A nanobody against a charged helical surface

A helical surface rich in glutamate, aspartate, lysine and arginine poses a chemical problem: its charged groups are well solvated, and a binder must compensate for the water it displaces. The target here, a four helix bundle protein from a Planctomycetota bacterium, presents such a surface, with aliphatic residues scattered among the charges. All structures and binding effects below are model predictions, not experimental findings.

Target sequence: MASDGFRGLMVWQRSMDAAELVHSLSRSFPKDELYGMVSQLRRASTSVPMNIAEGYKRRRYKKDYVKFLIMAHGSEAEMETALELCVRFKYVDAERGSKLIAEYDEIGRMLSSLIDKIDGA

Starting nanobody: QVQLQESGGGLVQAGGSLRLSCAASGYTSGITYMGWYRQAPGKEREFVAAITRSGIPAYADSVKGRFTISRDNAKNTVYLQMNSLKPEDTAVYYCAAKKVGSLDEDYWGQGTQVTVSS

Numbering is sequential along each chain and follows no antibody scheme. Initially, the binder's CDR1 and CDR2 loops lie along the target helix from Ser98 to Arg109, CDR3 reaches target Leu21 and Lys99, and the framework meets target Lys90, Ala94 and Glu95. Each candidate is made from, and compared with, the best design so far, called the reference.

The first candidate carries Tyr59Ile, at a CDR2 tyrosine that only grazes target Ala94. The mutation is predicted to be damaging. No reliable binding geometry emerges, and so slight an original contact does not explain the loss.

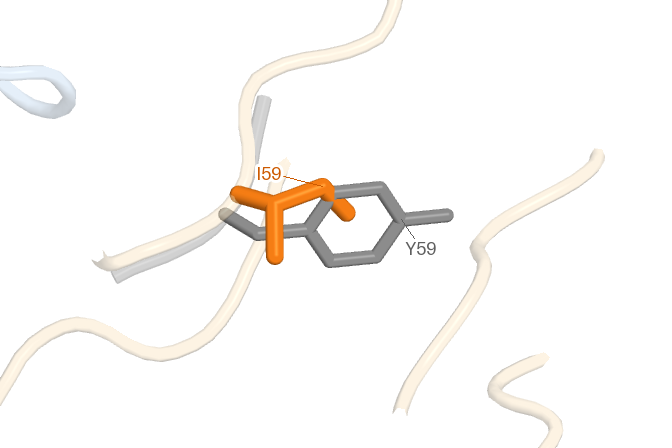
The site of Tyr59Ile, with the old side chain gray and the new one orange; target residues, blue in close-ups, are too distant to appear here. Throughout, dashed lines are the polar contacts of just the one model drawn; some don't hold up in repeat predictions, and the text doesn't count them.

Ser54Asn alters a CDR2 serine that hydrogen-bonds to target Asp105 through both side chain and backbone. Predicted affinity is lower, and the binder's placement becomes uncertain. In this loop arrangement, the longer amide may disturb the paired bonds.

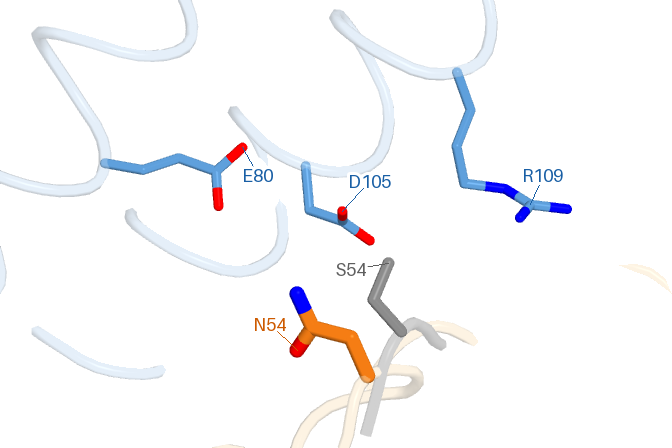
Ser54Asn beside target Glu80, Asp105 and Arg109.

Ile56Arg puts a charge where a CDR2 isoleucine rests against target Ile101. The modelled interaction gets weaker. The new contacts cannot be assigned, but arginine is plausibly a poor substitute in an aliphatic pairing.

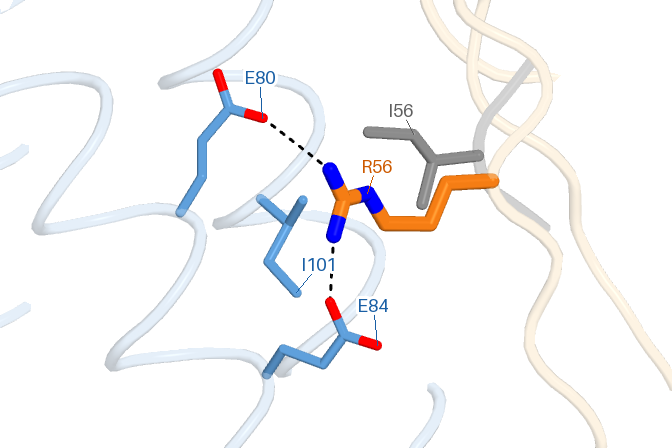
Ile56Arg with target Glu80, Glu84 and Ile101.

Ser54Lys returns to the serine bonded to target Asp105. It is predicted to be damaging and yields no dependable structure. Although lysine could in principle pair with aspartate, its length probably prevents it from reproducing serine's close hydrogen bonds.

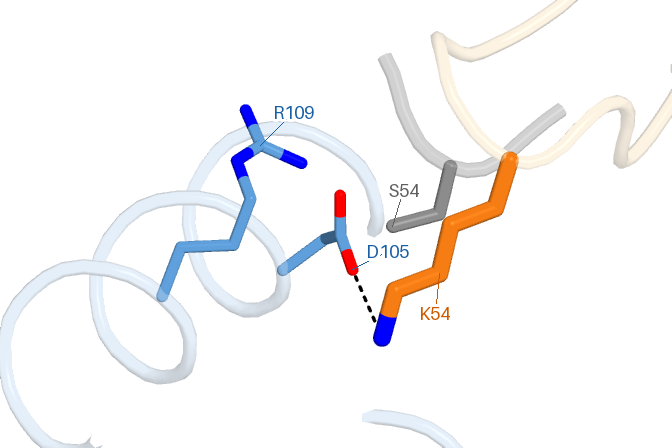
Ser54Lys near target Asp105 and Arg109.

In CDR3, Leu103Asn replaces a leucine that contacts target Leu21 and Lys99 and has a backbone hydrogen bond to the latter. The mutation is predicted to be tolerated, and the starting design remains the reference. Asparagine keeps no persistent target contact, which suggests that leucine contributes little net benefit.

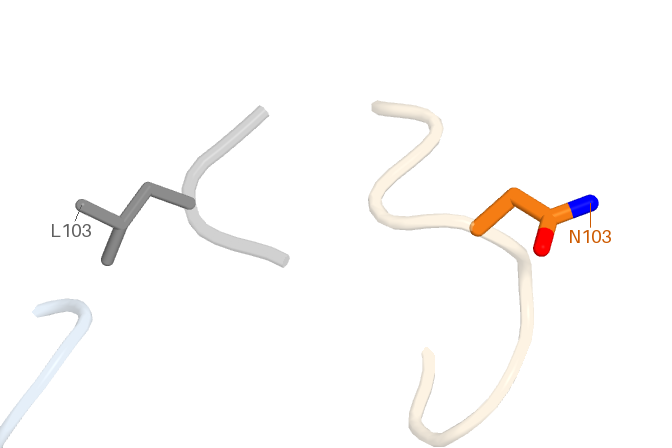
Leu103Asn, with the old binder superposed on the new pose and no target residue near enough to draw.

Ala58Ser adds a hydroxyl to a CDR2 residue in marginal contact with target Ala94 and Ser98. Predicted affinity is higher, and this candidate becomes the reference. The serine now sits against target Ser98, so a small polar group probably improves the local fit.

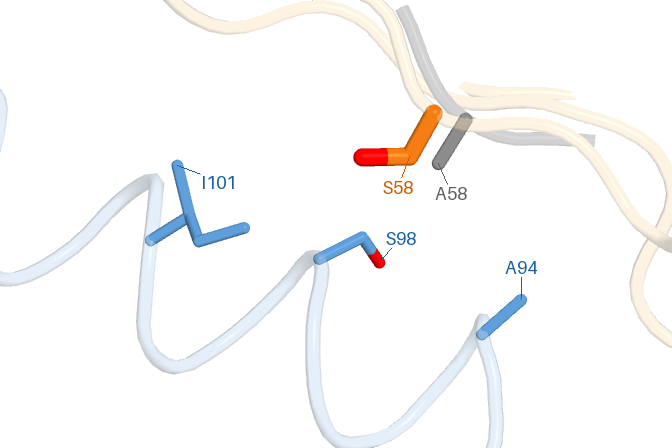
Ala58Ser among target Ala94, Ser98 and Ile101.

Thr52Ser/Ile56Ala trims two CDR2 side chains. Binder Thr52 contacts target Ile101, Ala102 and Asp105 and hydrogen-bonds to the aspartate, while binder Ile56 also meets Ile101. The modelled interaction gets much weaker, with no well-defined complex. Loss of nonpolar cover over Ile101 is a likely cause, though the two effects cannot be separated.

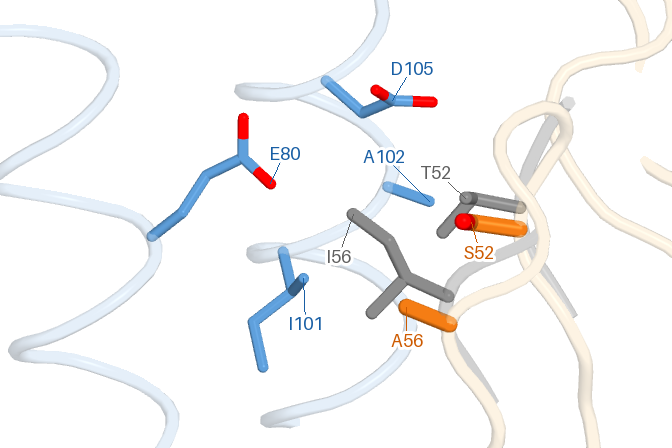
Thr52Ser/Ile56Ala with target Glu80, Ile101, Ala102 and Asp105.

Ile56Leu moves the branch point of a side chain that touches target Ile101. Predicted affinity is lower, and the binding mode is unresolved. Since the two isomers are similarly hydrophobic, shape appears to matter here.

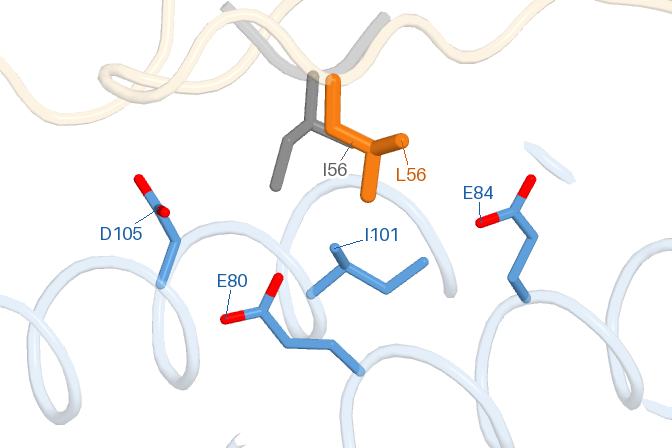
Ile56Leu near target Glu80, Glu84, Ile101 and Asp105.

Lys98Met/Val100Ser changes two CDR3 residues that merely brush target Lys99 and Arg14, respectively. The pair is predicted to be advantageous and is carried forward. Binder Met98 lies against Lys99, and binder Ser100 hydrogen-bonds to Arg14. Removing a positive charge near lysine and offering arginine an acceptor may both help, but neither is tested alone.

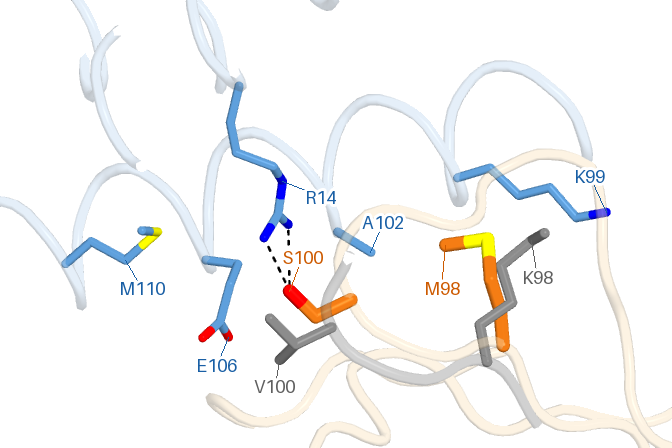
Lys98Met/Val100Ser with target Arg14, Lys99, Ala102, Glu106 and Met110.

Thr52His/Met98Trp introduces rings in place of the threonine on target Ile101, Ala102 and Asp105 and the methionine on target Lys99. The combination is predicted to be severely damaging, and the binder cannot be placed reliably. Crowding at either position could be responsible.

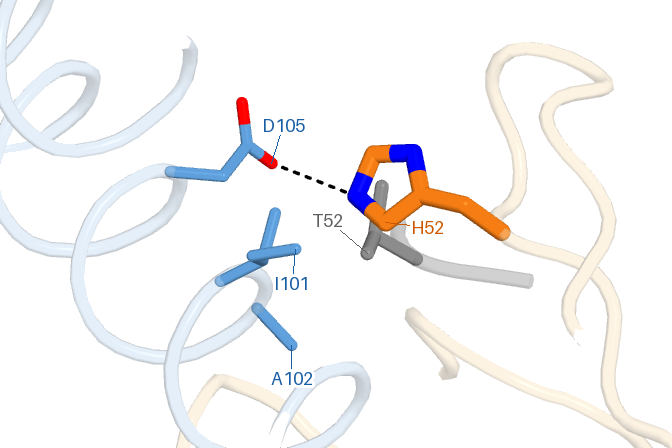
Thr52His facing target Ile101, Ala102 and Asp105.

Thr52Ile keeps the branching of that threonine but removes the hydroxyl available to target Asp105. The modelled interaction gets stronger, giving a new reference. Ile52 contacts target Ile101 and Ala102 without the hydrogen bond. Also lost are the contacts of binder Tyr33 with Ala102 and binder Ile56 with Ile101, and the backbone bond from binder Ser54 to Asp105. Better burial of the aliphatic patch apparently outweighs these losses.

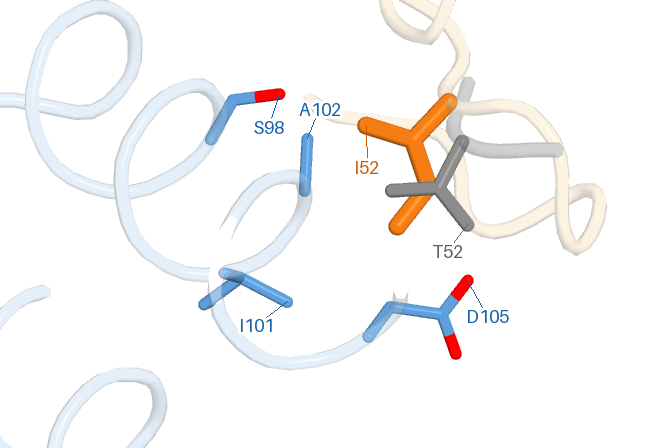
Thr52Ile with target Ser98, Ile101, Ala102 and Asp105.

Ile52Lys substitutes a long cation for the isoleucine covering target Ile101 and Ala102. Predicted affinity is far lower. No trustworthy geometry results, but burying an ammonium group against hydrocarbon would be expected to carry a heavy desolvation cost.

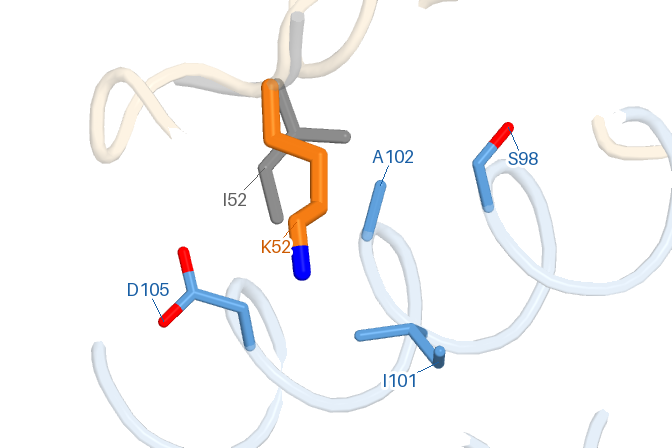
Ile52Lys opposite target Ser98, Ile101, Ala102 and Asp105.

Ile52Val shortens the same side chain over target Ile101 and Ala102 by one carbon. The modelled interaction gets weaker. Valine retains both contacts and adds target Asp105, and the backbone bond from binder Ser54 returns. How fully the patch is covered seems to matter more than how many neighbours are touched.

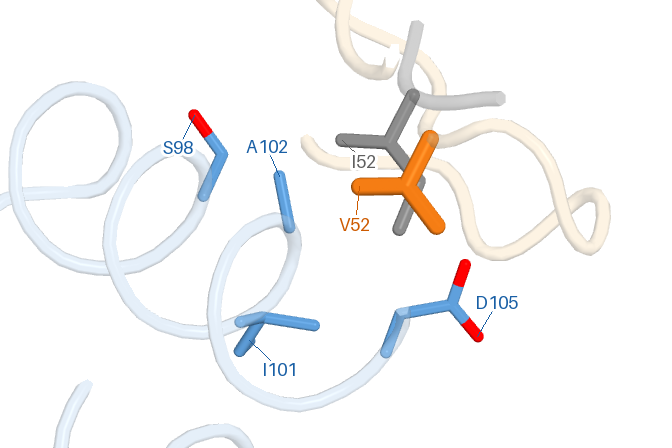
Ile52Val beside target Ser98, Ile101, Ala102 and Asp105.

Ile52Tyr brings a phenol ring to the isoleucine's place on target Ile101 and Ala102. It is predicted to be strongly damaging and leaves the complex poorly defined. The ring is probably too bulky for the space against the helix.

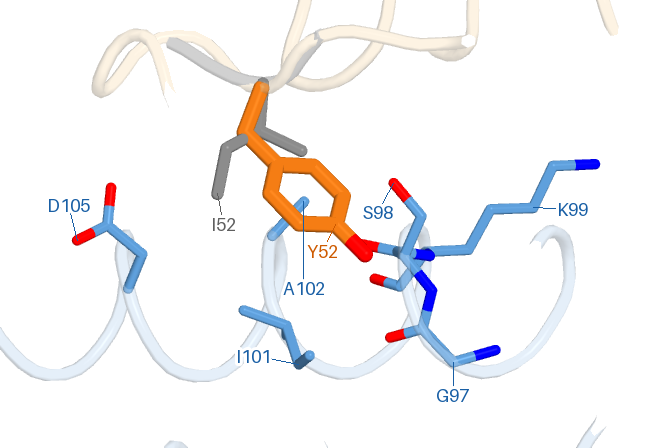
Ile52Tyr, superposed on the earlier design's pose, with target residues including Ser98, Ile101, Ala102 and Asp105.

Ser100Asp places a carboxylate where the binder's serine hydrogen-bonds to target Arg14. Predicted affinity is essentially unchanged, so serine stays. Aspartate forms a salt bridge with Arg14 but lies near target Glu106, and the backbone bond from binder Gly101 to target Glu103 disappears. These costs may cancel the benefit of the ion pair.

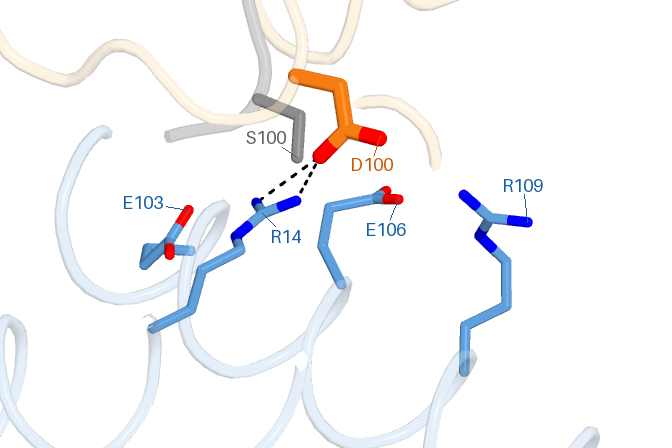
Ser100Asp among target Arg14, Glu103, Glu106 and Arg109.

Leu103Ile reshapes the CDR3 leucine, which in the current reference touches target Leu21, Lys99 and Glu103. The mutation is predicted to be advantageous and is retained. Isoleucine exchanges Leu21 for target Leu100, and neighbouring binder Asp104 gains a salt bridge with target Arg96. Branching nearer the backbone may seat the loop in a way that neither leucine nor asparagine does.

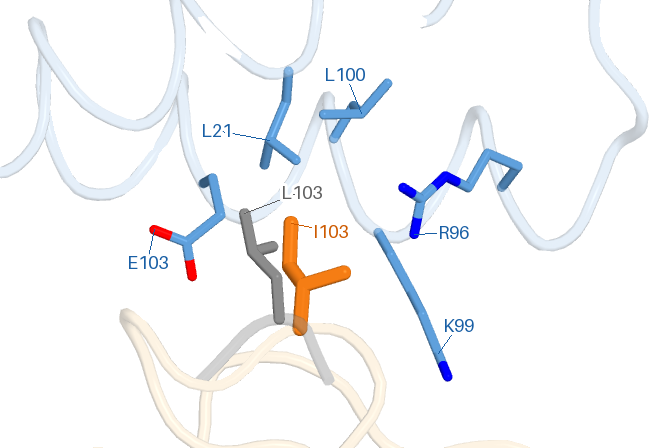
Leu103Ile with target Leu21, Arg96, Lys99, Leu100 and Glu103.

Ser54Asn is tried again, now at a serine with only its side-chain hydrogen bond to target Asp105. It is predicted to be tolerated, and the reference stands. Asparagine both bonds to and rests against the aspartate. The contrast with the earlier result may arise because there is no longer a backbone bond to disturb.

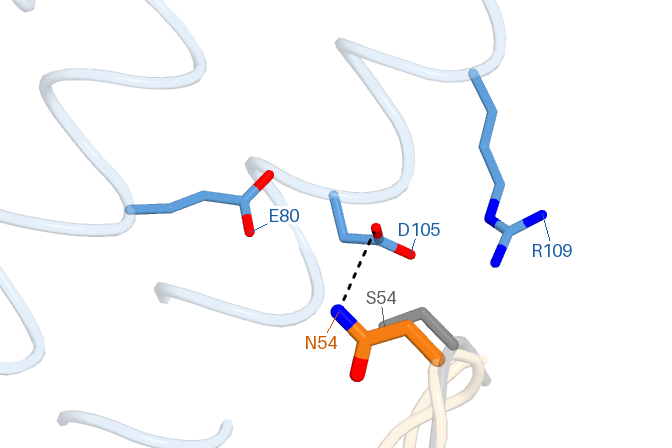
Ser54Asn near target Glu80, Asp105 and Arg109.

Glu105Asp shortens an acidic residue in the binder's CDR3 that has no lasting target contact. The modelled interaction stays about the same, and the mutation is not kept. Aspartate likewise finds no steady partner, which probably explains the indifference.

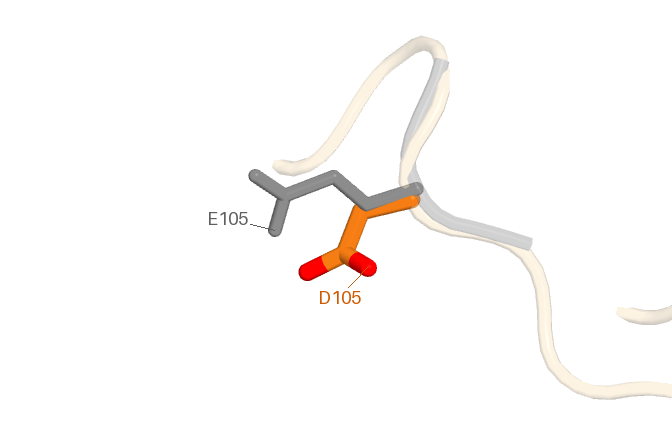
Binder Glu105Asp, with no target residue close enough to show.

The best design overall is Thr52Ile/Ala58Ser/Lys98Met/Val100Ser/Leu103Ile. Its predicted affinity is far higher than that of the starting nanobody, and its interface is modelled with confidence.

Final sequence: QVQLQESGGGLVQAGGSLRLSCAASGYTSGITYMGWYRQAPGKEREFVAAIIRSGIPSYADSVKGRFTISRDNAKNTVYLQMNSLKPEDTAVYYCAAMKSGSIDEDYWGQGTQVTVSS

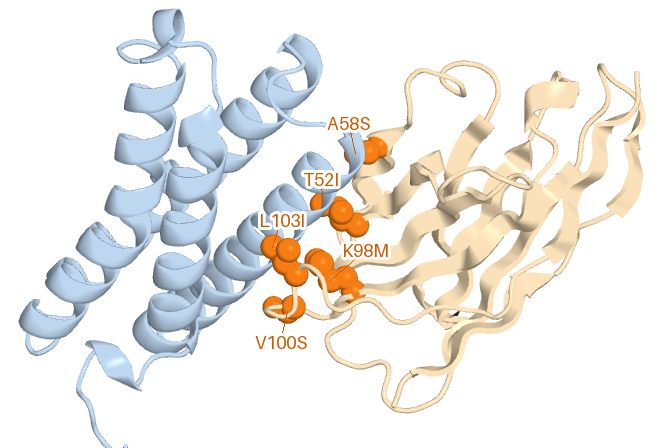
The whole final complex, with the target pale blue, the binder pale orange and side chains that differ from the start as orange spheres.

The predictions favor closely fitted nonpolar side chains surrounded by polar partners. Binder position 52 does best with isoleucine over target Ile101 and Ala102, and position 103 with isoleucine against target Lys99, Leu100 and Glu103. Binder Met98 and Ser100, favored as a pair, meet target Lys99 and Arg14. Serine suits position 54, bonded to target Asp105. Serine at 58 and isoleucine at 56 are preferred where tested, although neither keeps a steady contact in the final model.

Unchanged residues complete the interface. Binder Tyr33, Tyr37 and Phe47 lay aromatic rings along target Ala94, Glu95, Ser98 and Lys99, while binder Arg53, Asp61, Asp104 and Asp106 form salt bridges with target Glu106, Lys90, Arg96 and Lys99, respectively.

The predictions disfavor long cations at binder positions 52, 54 and 56, a ring or a smaller side chain in place of Ile52, and isoleucine in place of Tyr59. On a surface so crowded with charges, a new salt bridge may bring no predicted gain if it also places like charges together.